Substitutions in a helical minibinder against a MoaD family protein

The surface that the binder covers on its target, a MoaD family protein from Thermotogaceae, is formed largely of β-strands and their adjoining loops. It presents a patch of aromatic and aliphatic side chains, with charged residues of both signs nearby. The binder is a 64-residue miniprotein that meets this surface with its first two helices. All structures and binding effects described here are predicted by computation, and none is measured in the laboratory.

Target sequence: MKIRFGNMVDNLVGIKEIEVCGRSLDEIFKNLSSSLKKNVNLLIDEKRESVYLVVENDGKFLKNWVIALHNGVNLLDIDRDALQDGELVIFVPVSGG

Starting binder sequence: SERFERMLAIIGAYSAEVASQESEESRNTLKRAAANAVAKFLAREPSPARIAIVRRRLEAVLAQ

Computed backbone of the complex, before any changes:
Amino acid sequence: MKIRFGNMVDNLVGIKEIEVCGRSLDEIFKNLSSSLKKNVNLLIDEKRESVYLVVENDGKFLKNWVIALHNGVNLLDIDRDALQDGELVIFVPVSGG
Amino acid sequence: SERFERMLAIIGAYSAEVASQESEESRNTLKRAAANAVAKFLAREPSPARIAIVRRRLEAVLAQ
């Protein structure tokens, strides 16, 4: 899986893009966290129809509302149990600037 | 409403991300994703004023 971090998210995770192995989102983000040497995870809130990027910085976890697209399709709209290889794009809503 | 304000923020996110892409293919992929997100919002939105605002915001993204 190629992961691309959009504006502001790349500063938060410290990289613009990376290729990571995994057959599930959990495995992909576990391997991503190992590569970055910091905890980076997705939290999917089905009730609010929202995706959050949870990043550990300086011993604190920051929960960031994001848009996550897998091969151009929102993660909320796919069967995440049958995740295919490709590209995951993660970017934040721009509020105020 | 929170749902409406959230949709405006989502459209803004797509606008900024489209503006940052150099590839026409990447821009078109994002534009289609934005249109799909708006279509889902419009399917449940009863307010004509909110519908008009959201459509106008999406049109601006598609024109980039």

In the starting model, helix 1 of the binder lays A9, I10, A13 and Y14 across target residues W65, I67, F91 and P93, while helix 2 sets L30 against target F91 and A33 against target L69. Binder R6 rests on target W65 and forms hydrogen bonds to S50 and the backbone of R48 and E49. Salt bridges join binder E2, E17, K40 and R44 to target R48, R4, D77 and E49, respectively. Each candidate is made from the best design so far, called the parent, and is compared with it.

(1) Y14D+E17L seems, in the prediction, to diminish affinity greatly. In the parent, binder Y14 lies against target I67 and F91, and binder E17 touches F91 while pairing with target R4. The candidate cannot be placed reliably on the target, so its contacts are unknown. Aspartate would bring a charge to a hydrophobic patch, and leucine cannot form a salt bridge; either may contribute to the loss. The starting design remains the parent.

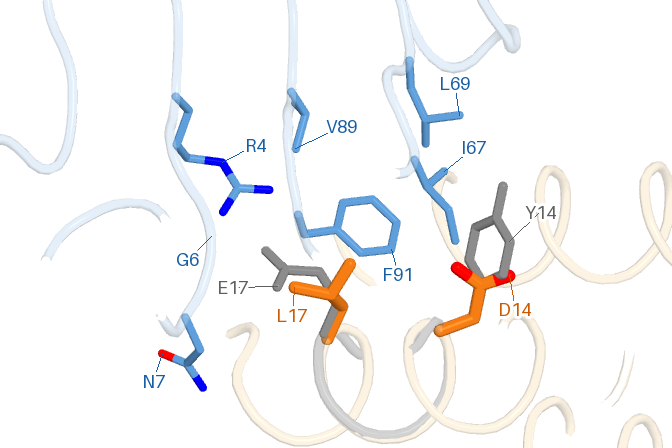
Y14D+E17L is superimposed on the parent's pose near target R4, I67, L69 and F91, with old side chains in gray, new ones in orange and target residues in blue. Here and below, any dashes link polar atoms that lie close in one sampled model; the text follows the consensus of the predictions, so the two can differ.

(2) The binder is changed by E5R+S26R, and what follows is a predicted enhancement of binding. Position 5 has no lasting contact with the target before or after. Binder S26 also has none, but the longer R26 reaches target E87 to form a salt bridge and lies against target R4. These gains appear to outweigh its closeness to the positive charges of target K2 and R4, and the loss of the bridge from binder E17 to R4. The contacts point to R26, although E5R may also contribute. Both substitutions are carried forward.

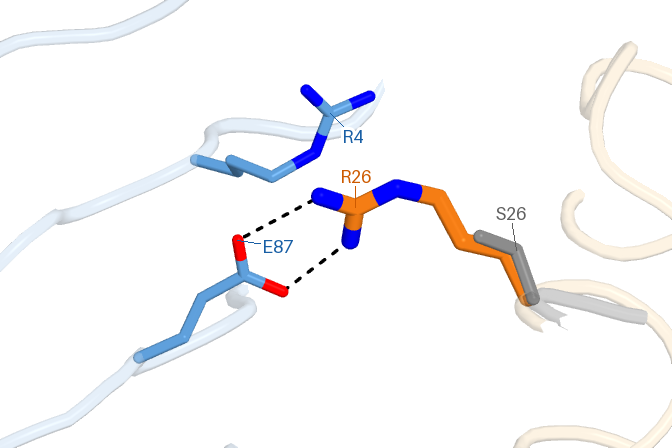
S26R is shown with target R4 and E87.

(3) According to the prediction, Y14G+L30Y makes the binder far worse at holding the target. Binder Y14 and L30 approach target F91 from separate helices in the parent, and no dependable arrangement emerges once both are replaced. Glycine removes the ring that covers target I67 and F91, and the larger tyrosine at position 30 may crowd the patch instead of filling the gap. The parent is retained.

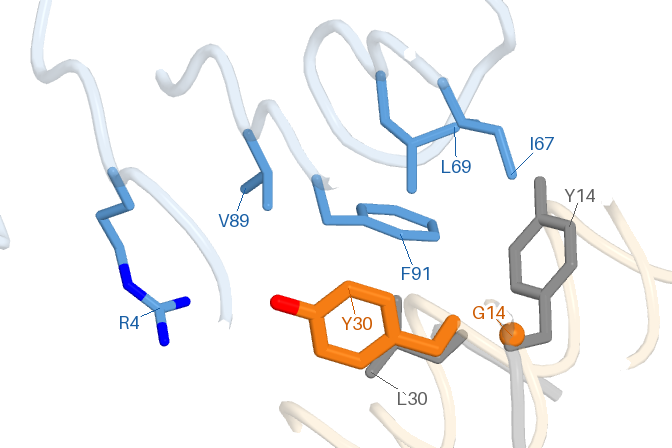
Y14G+L30Y is shown with target R4, I67, L69, V89 and F91.

(4) With I10T+A16R applied, binding to the target is expected to be roughly maintained. Binder I10 contacts target W65 and I67, whereas the smaller T10 keeps only I67. Binder A16 just grazes target V94, and R16 rests more fully against it. A small loss and a small gain may cancel, or neither may matter much. Neither substitution is adopted.

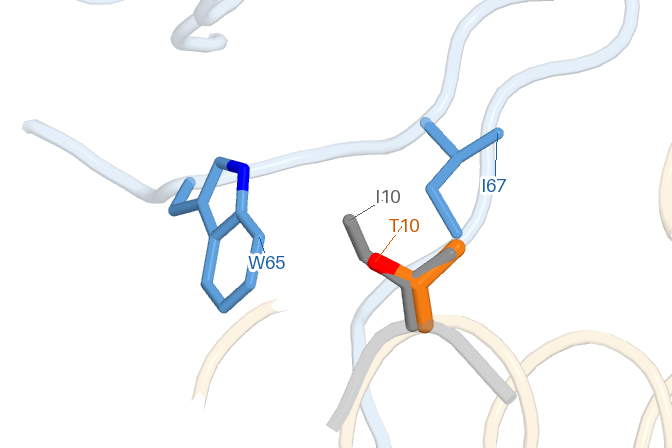
I10T is shown with target W65 and I67.

(5) With Y14F+R26S in place, the binder underperforms the parent in predicted binding. Binder F14 keeps the contacts with target I67 and F91 and adds L69. The return to serine at position 26, however, gives up both the salt bridge to target E87 and the contact with R4. That loss is the likelier cause, in agreement with candidate 2, but the pair does not reveal what F14 does alone. The parent is unchanged.

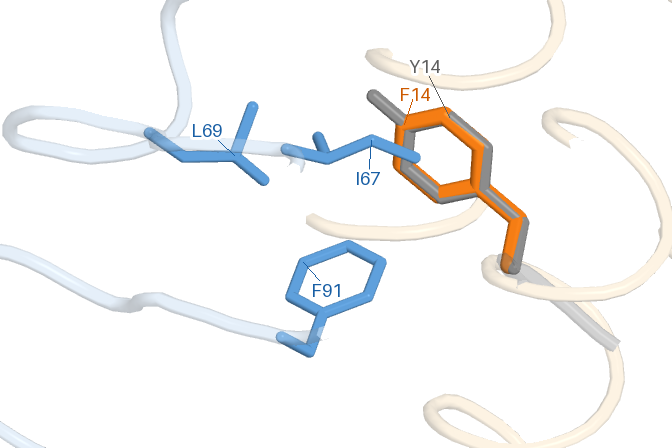
Y14F is shown with target I67, L69 and F91.

(6) A13L+L30M appears to diminish computed affinity sharply. Binder A13 fits its methyl group against target F91 and P93, and binder L30 also meets F91. The candidate yields no trustworthy model of the complex. Leucine plausibly needs more room than position 13 offers and would hold the helix away from the surface, though the flexible methionine may add a cost of its own. The candidate is set aside.

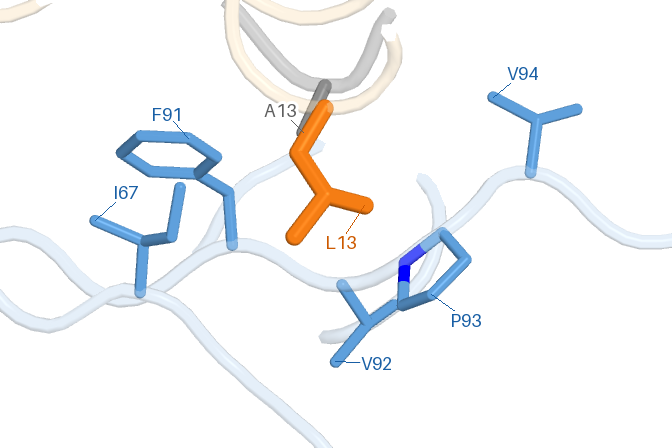
A13L is shown with target I67, F91, V92, P93 and V94.

(7) The binder is altered by R6Q+Y14V, and the modelled consequence is severe impairment of binding. In the parent, binder R6 hydrogen-bonds to target S50 and lies on W65, whose aromatic face suits arginine's flat, charged end group. Glutamine is shorter and neutral, and valine lacks the reach of the tyrosine that spans target I67 and F91. Both sites may be weakened, but the candidate's placement is too uncertain to confirm this. The parent stands.

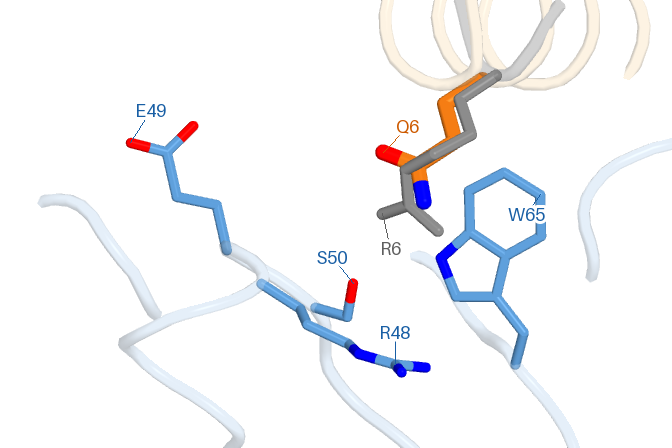
R6Q is superimposed on the parent's pose beside target R48, E49, S50 and W65.

(8) By the prediction, Q21E+A33S makes the binder about as good as the parent at holding the target. Binder Q21, in a loop, only brushes target R4, whereas E21 forms a salt bridge with it. Binder A33 sits against target L69, but the more polar S33 makes only glancing contact with L69 and G72. Elsewhere, binder E17 gains a hydrogen bond to the backbone of target N7, and the backbone hydrogen bond between binder A9 and target V94 disappears. These exchanges seem to balance, and the parent is kept.

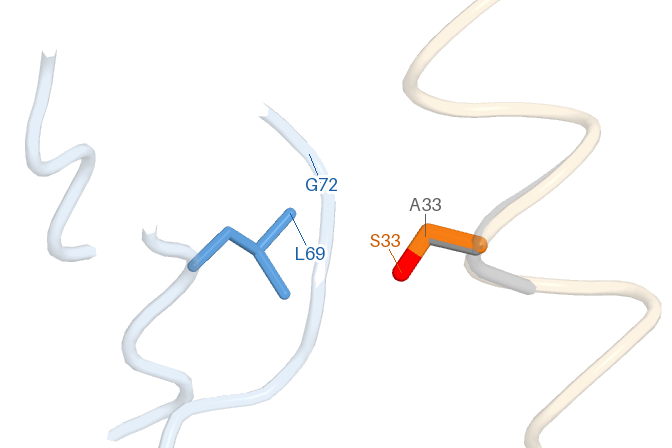
A33S is shown with target L69 and G72.

(9) With R6Y+A33N applied, binding is expected to be greatly reduced. The parent uses R6 to engage target S50 and W65, and A33 to meet target L69; the candidate settles into no clear position. Tyrosine offers neither the charge nor the flexibility of arginine, and asparagine would put a polar amide beside a leucine. Either mismatch could be responsible, and neither substitution is retained.

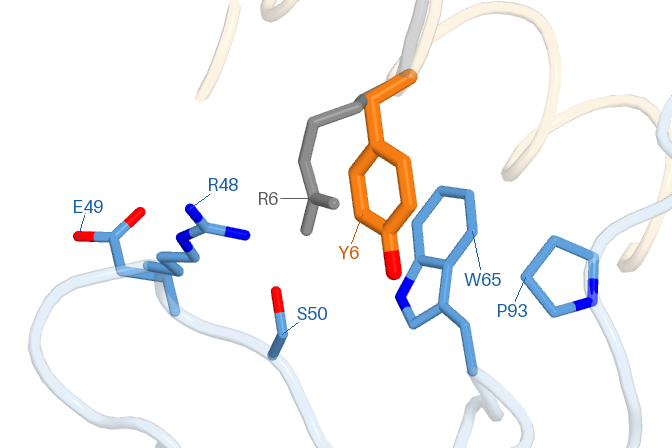
R6Y is superimposed on the parent's pose beside target R48, E49, S50, W65 and P93.

(10) With A9F+Y14I in place, the binder is predicted to fall far short of the parent. Binder A9 touches target W65 and comes close enough to V94 for a hydrogen bond between the backbones, an approach that phenylalanine could obstruct. Isoleucine keeps position 14 hydrophobic but loses the broad ring that meets target I67 and F91. With no reliable complex for the candidate, both explanations remain inferences. The parent carries on.

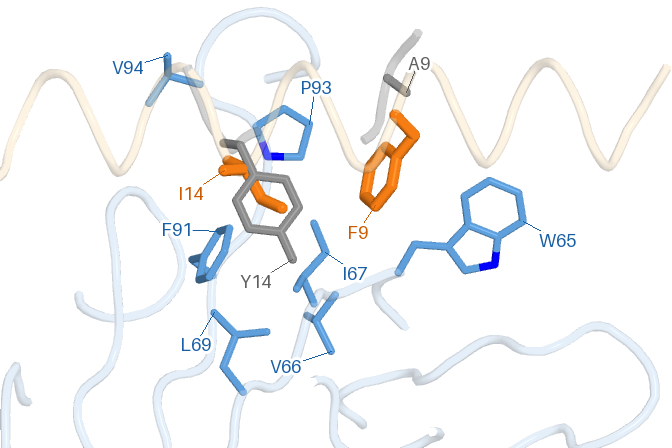
A9F+Y14I is shown with target W65, I67, L69, F91, P93 and V94.

(11) A13I+T29S seems to lower predicted affinity by a wide margin. Binder T29 has only a marginal contact with target G72, whereas binder A13 is seated against F91 and P93. The candidate's binding mode is unresolved, but the result echoes candidate 6: a larger side chain at position 13 again accompanies a large loss, with a different partner substitution. Crowding there is a reasonable reading, and the parent is preserved.

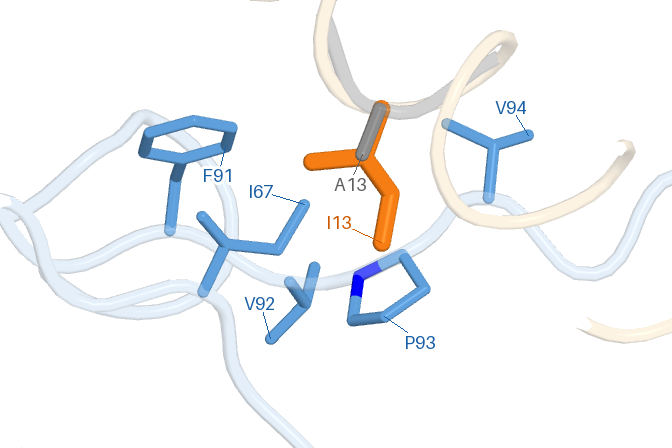
A13I is superimposed on the parent's pose beside target I67, F91, V92, P93 and V94.

(12) The binder is changed by A13G+Y14F, and what follows is a large enhancement of predicted binding. Where binder A13 presses on target F91 and P93, G13 lightly skims the stretch from F91 to V94. Binder F14 retains target I67 and F91 and adds L69. Glycine usually costs helix stability, but removing the methyl group may let this helix settle closer, while a ring without a hydroxyl suits the nonpolar patch. Y14F also occurs in the poorer candidate 5, and neither substitution is tested alone, so the gain belongs to the pair. This candidate becomes the parent.

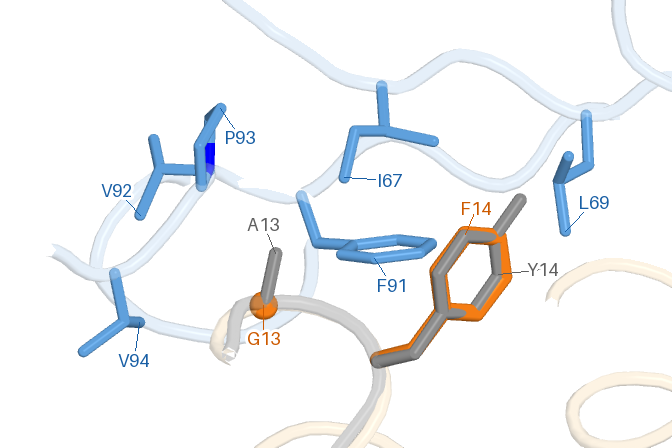
A13G+Y14F is shown with target I67, L69, F91, V92, P93 and V94.

(13) According to the prediction, I10A+E17R leaves the binder much less able to hold the target. In the parent, binder I10 covers target W65 and I67, and binder E17 lies against F91. No credible placement is found for the candidate. Alanine probably leaves too little side chain to cover the patch, and arginine at position 17 may be repelled by target R4, which already has binder R26 beside it. Both substitutions are discarded.

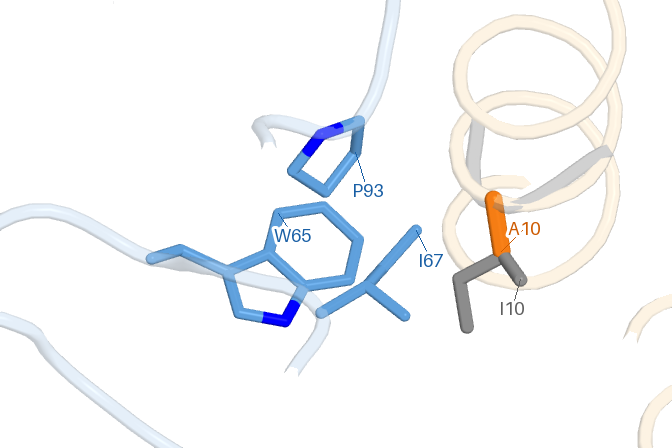
I10A is superimposed on the parent's pose beside target W65, I67 and P93.

(14) With I10F+E17F applied, modelled binding is reduced. Despite its size, binder F10 keeps only target I67 and loses the contact that isoleucine makes with W65. Binder F17 retains target F91 and adds G6 and V89, so a wider set of contacts does not ensure improvement. Since T10 also loses W65 in candidate 4 without a net penalty, the contacts do not fully explain this result. The parent is retained.

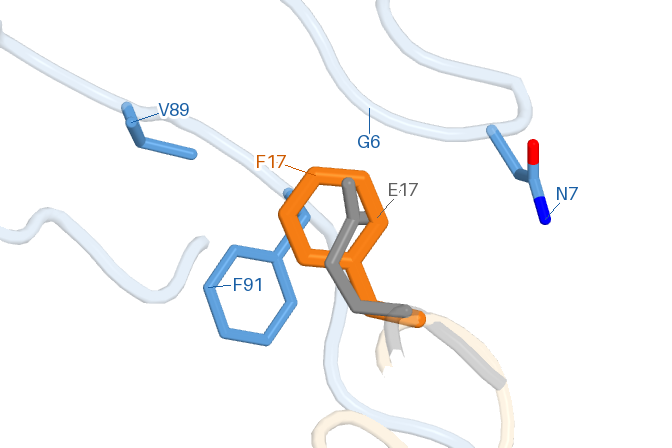
E17F is shown with target G6, N7, V89 and F91.

(15) With I10P+F14Y in place, the binder greatly underperforms the parent in computed binding. Binder I10 and F14 together cover target W65, I67, L69 and F91, and the candidate has no well-defined position on them. Tyrosine at position 14 is compatible with the earlier parents' complexes, so suspicion falls mainly on proline, which lacks a backbone amide hydrogen and could distort helix 1. The candidate is not carried forward.

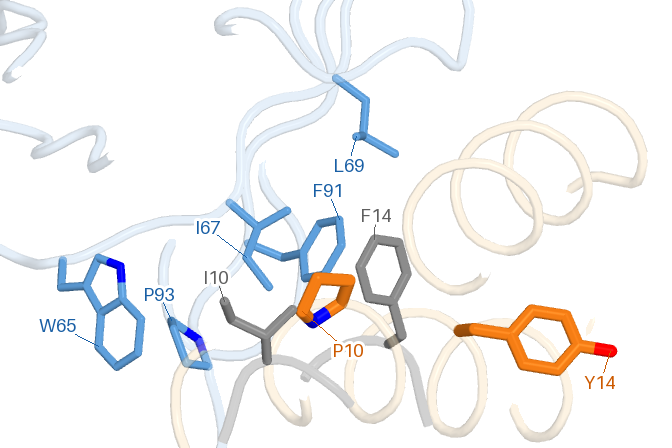
I10P+F14Y is superimposed on the parent's pose beside target W65, I67, L69, F91 and P93.

(16) Q21R+A33G seems to diminish predicted affinity. The faint contact of binder Q21 with target R4 is absent with R21, as might be expected between like charges. Binder G33 loses the contact of alanine with target L69 and merely brushes G72. Glycine here may leave a gap and loosen helix 2, although its effect cannot be separated from that of R21. The parent is kept.

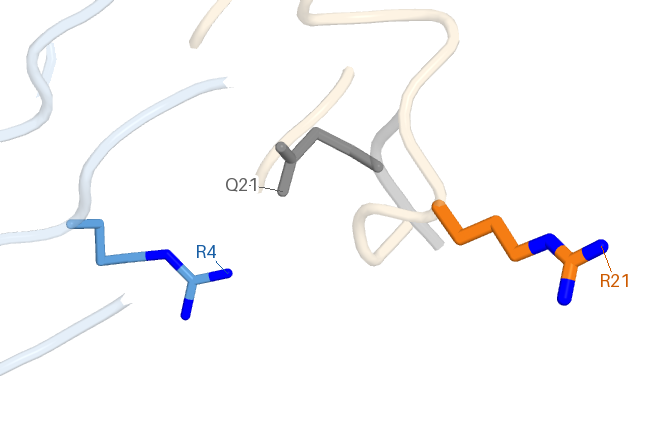
Q21R is shown with target R4.

The best design overall is candidate 12, which carries E5R+A13G+Y14F+S26R relative to the start. It is predicted to bind far better than the starting design, and its interface is modelled with confidence.

Final binder sequence: SERFRRMLAIIGGFSAEVASQESEERRNTLKRAAANAVAKFLAREPSPARIAIVRRRLEAVLAQ

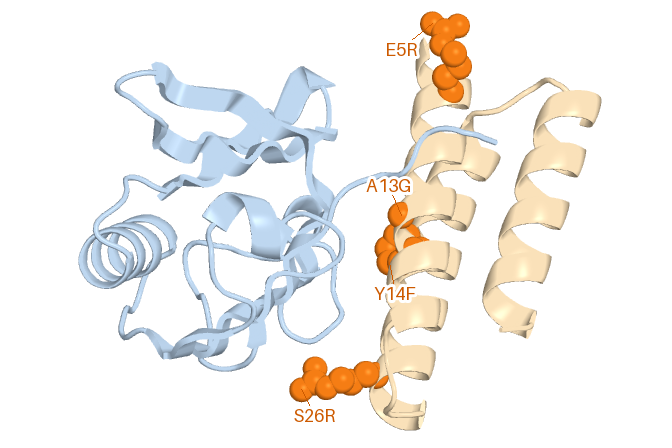
The whole final complex is shown with the target in pale blue, the binder in pale orange and the side chains that differ from the start as orange spheres.

The predictions favor a binder that fits closely over the hydrophobic patch of target W65, I67, L69 and F91. On helix 1, this means an aromatic ring at position 14, best as phenylalanine paired with glycine at 13, together with a small alanine at 9 and isoleucine at 10. Threonine at 10 is tolerated alongside A16R. On helix 2, leucine at 30 and alanine at 33 complete the cover of target F91 and L69. Around the patch, the favored design places binder R6 against target S50 and W65, and pairs binder R26, K40 and R44 with target E87, D77 and E49, although positions 40 and 44 are never varied.

The predictions disfavor bulk at binder positions 9 and 13, loss of the ring at 14, alanine, proline or phenylalanine at 10, and replacement of R6 or R26. Candidates that replace E17 or L30, or put glycine or asparagine at 33, also fare worse. Because every substitution is made as part of a pair, these preferences are firmest where they recur with different partners: very little side chain at position 13 and an aromatic ring at position 14.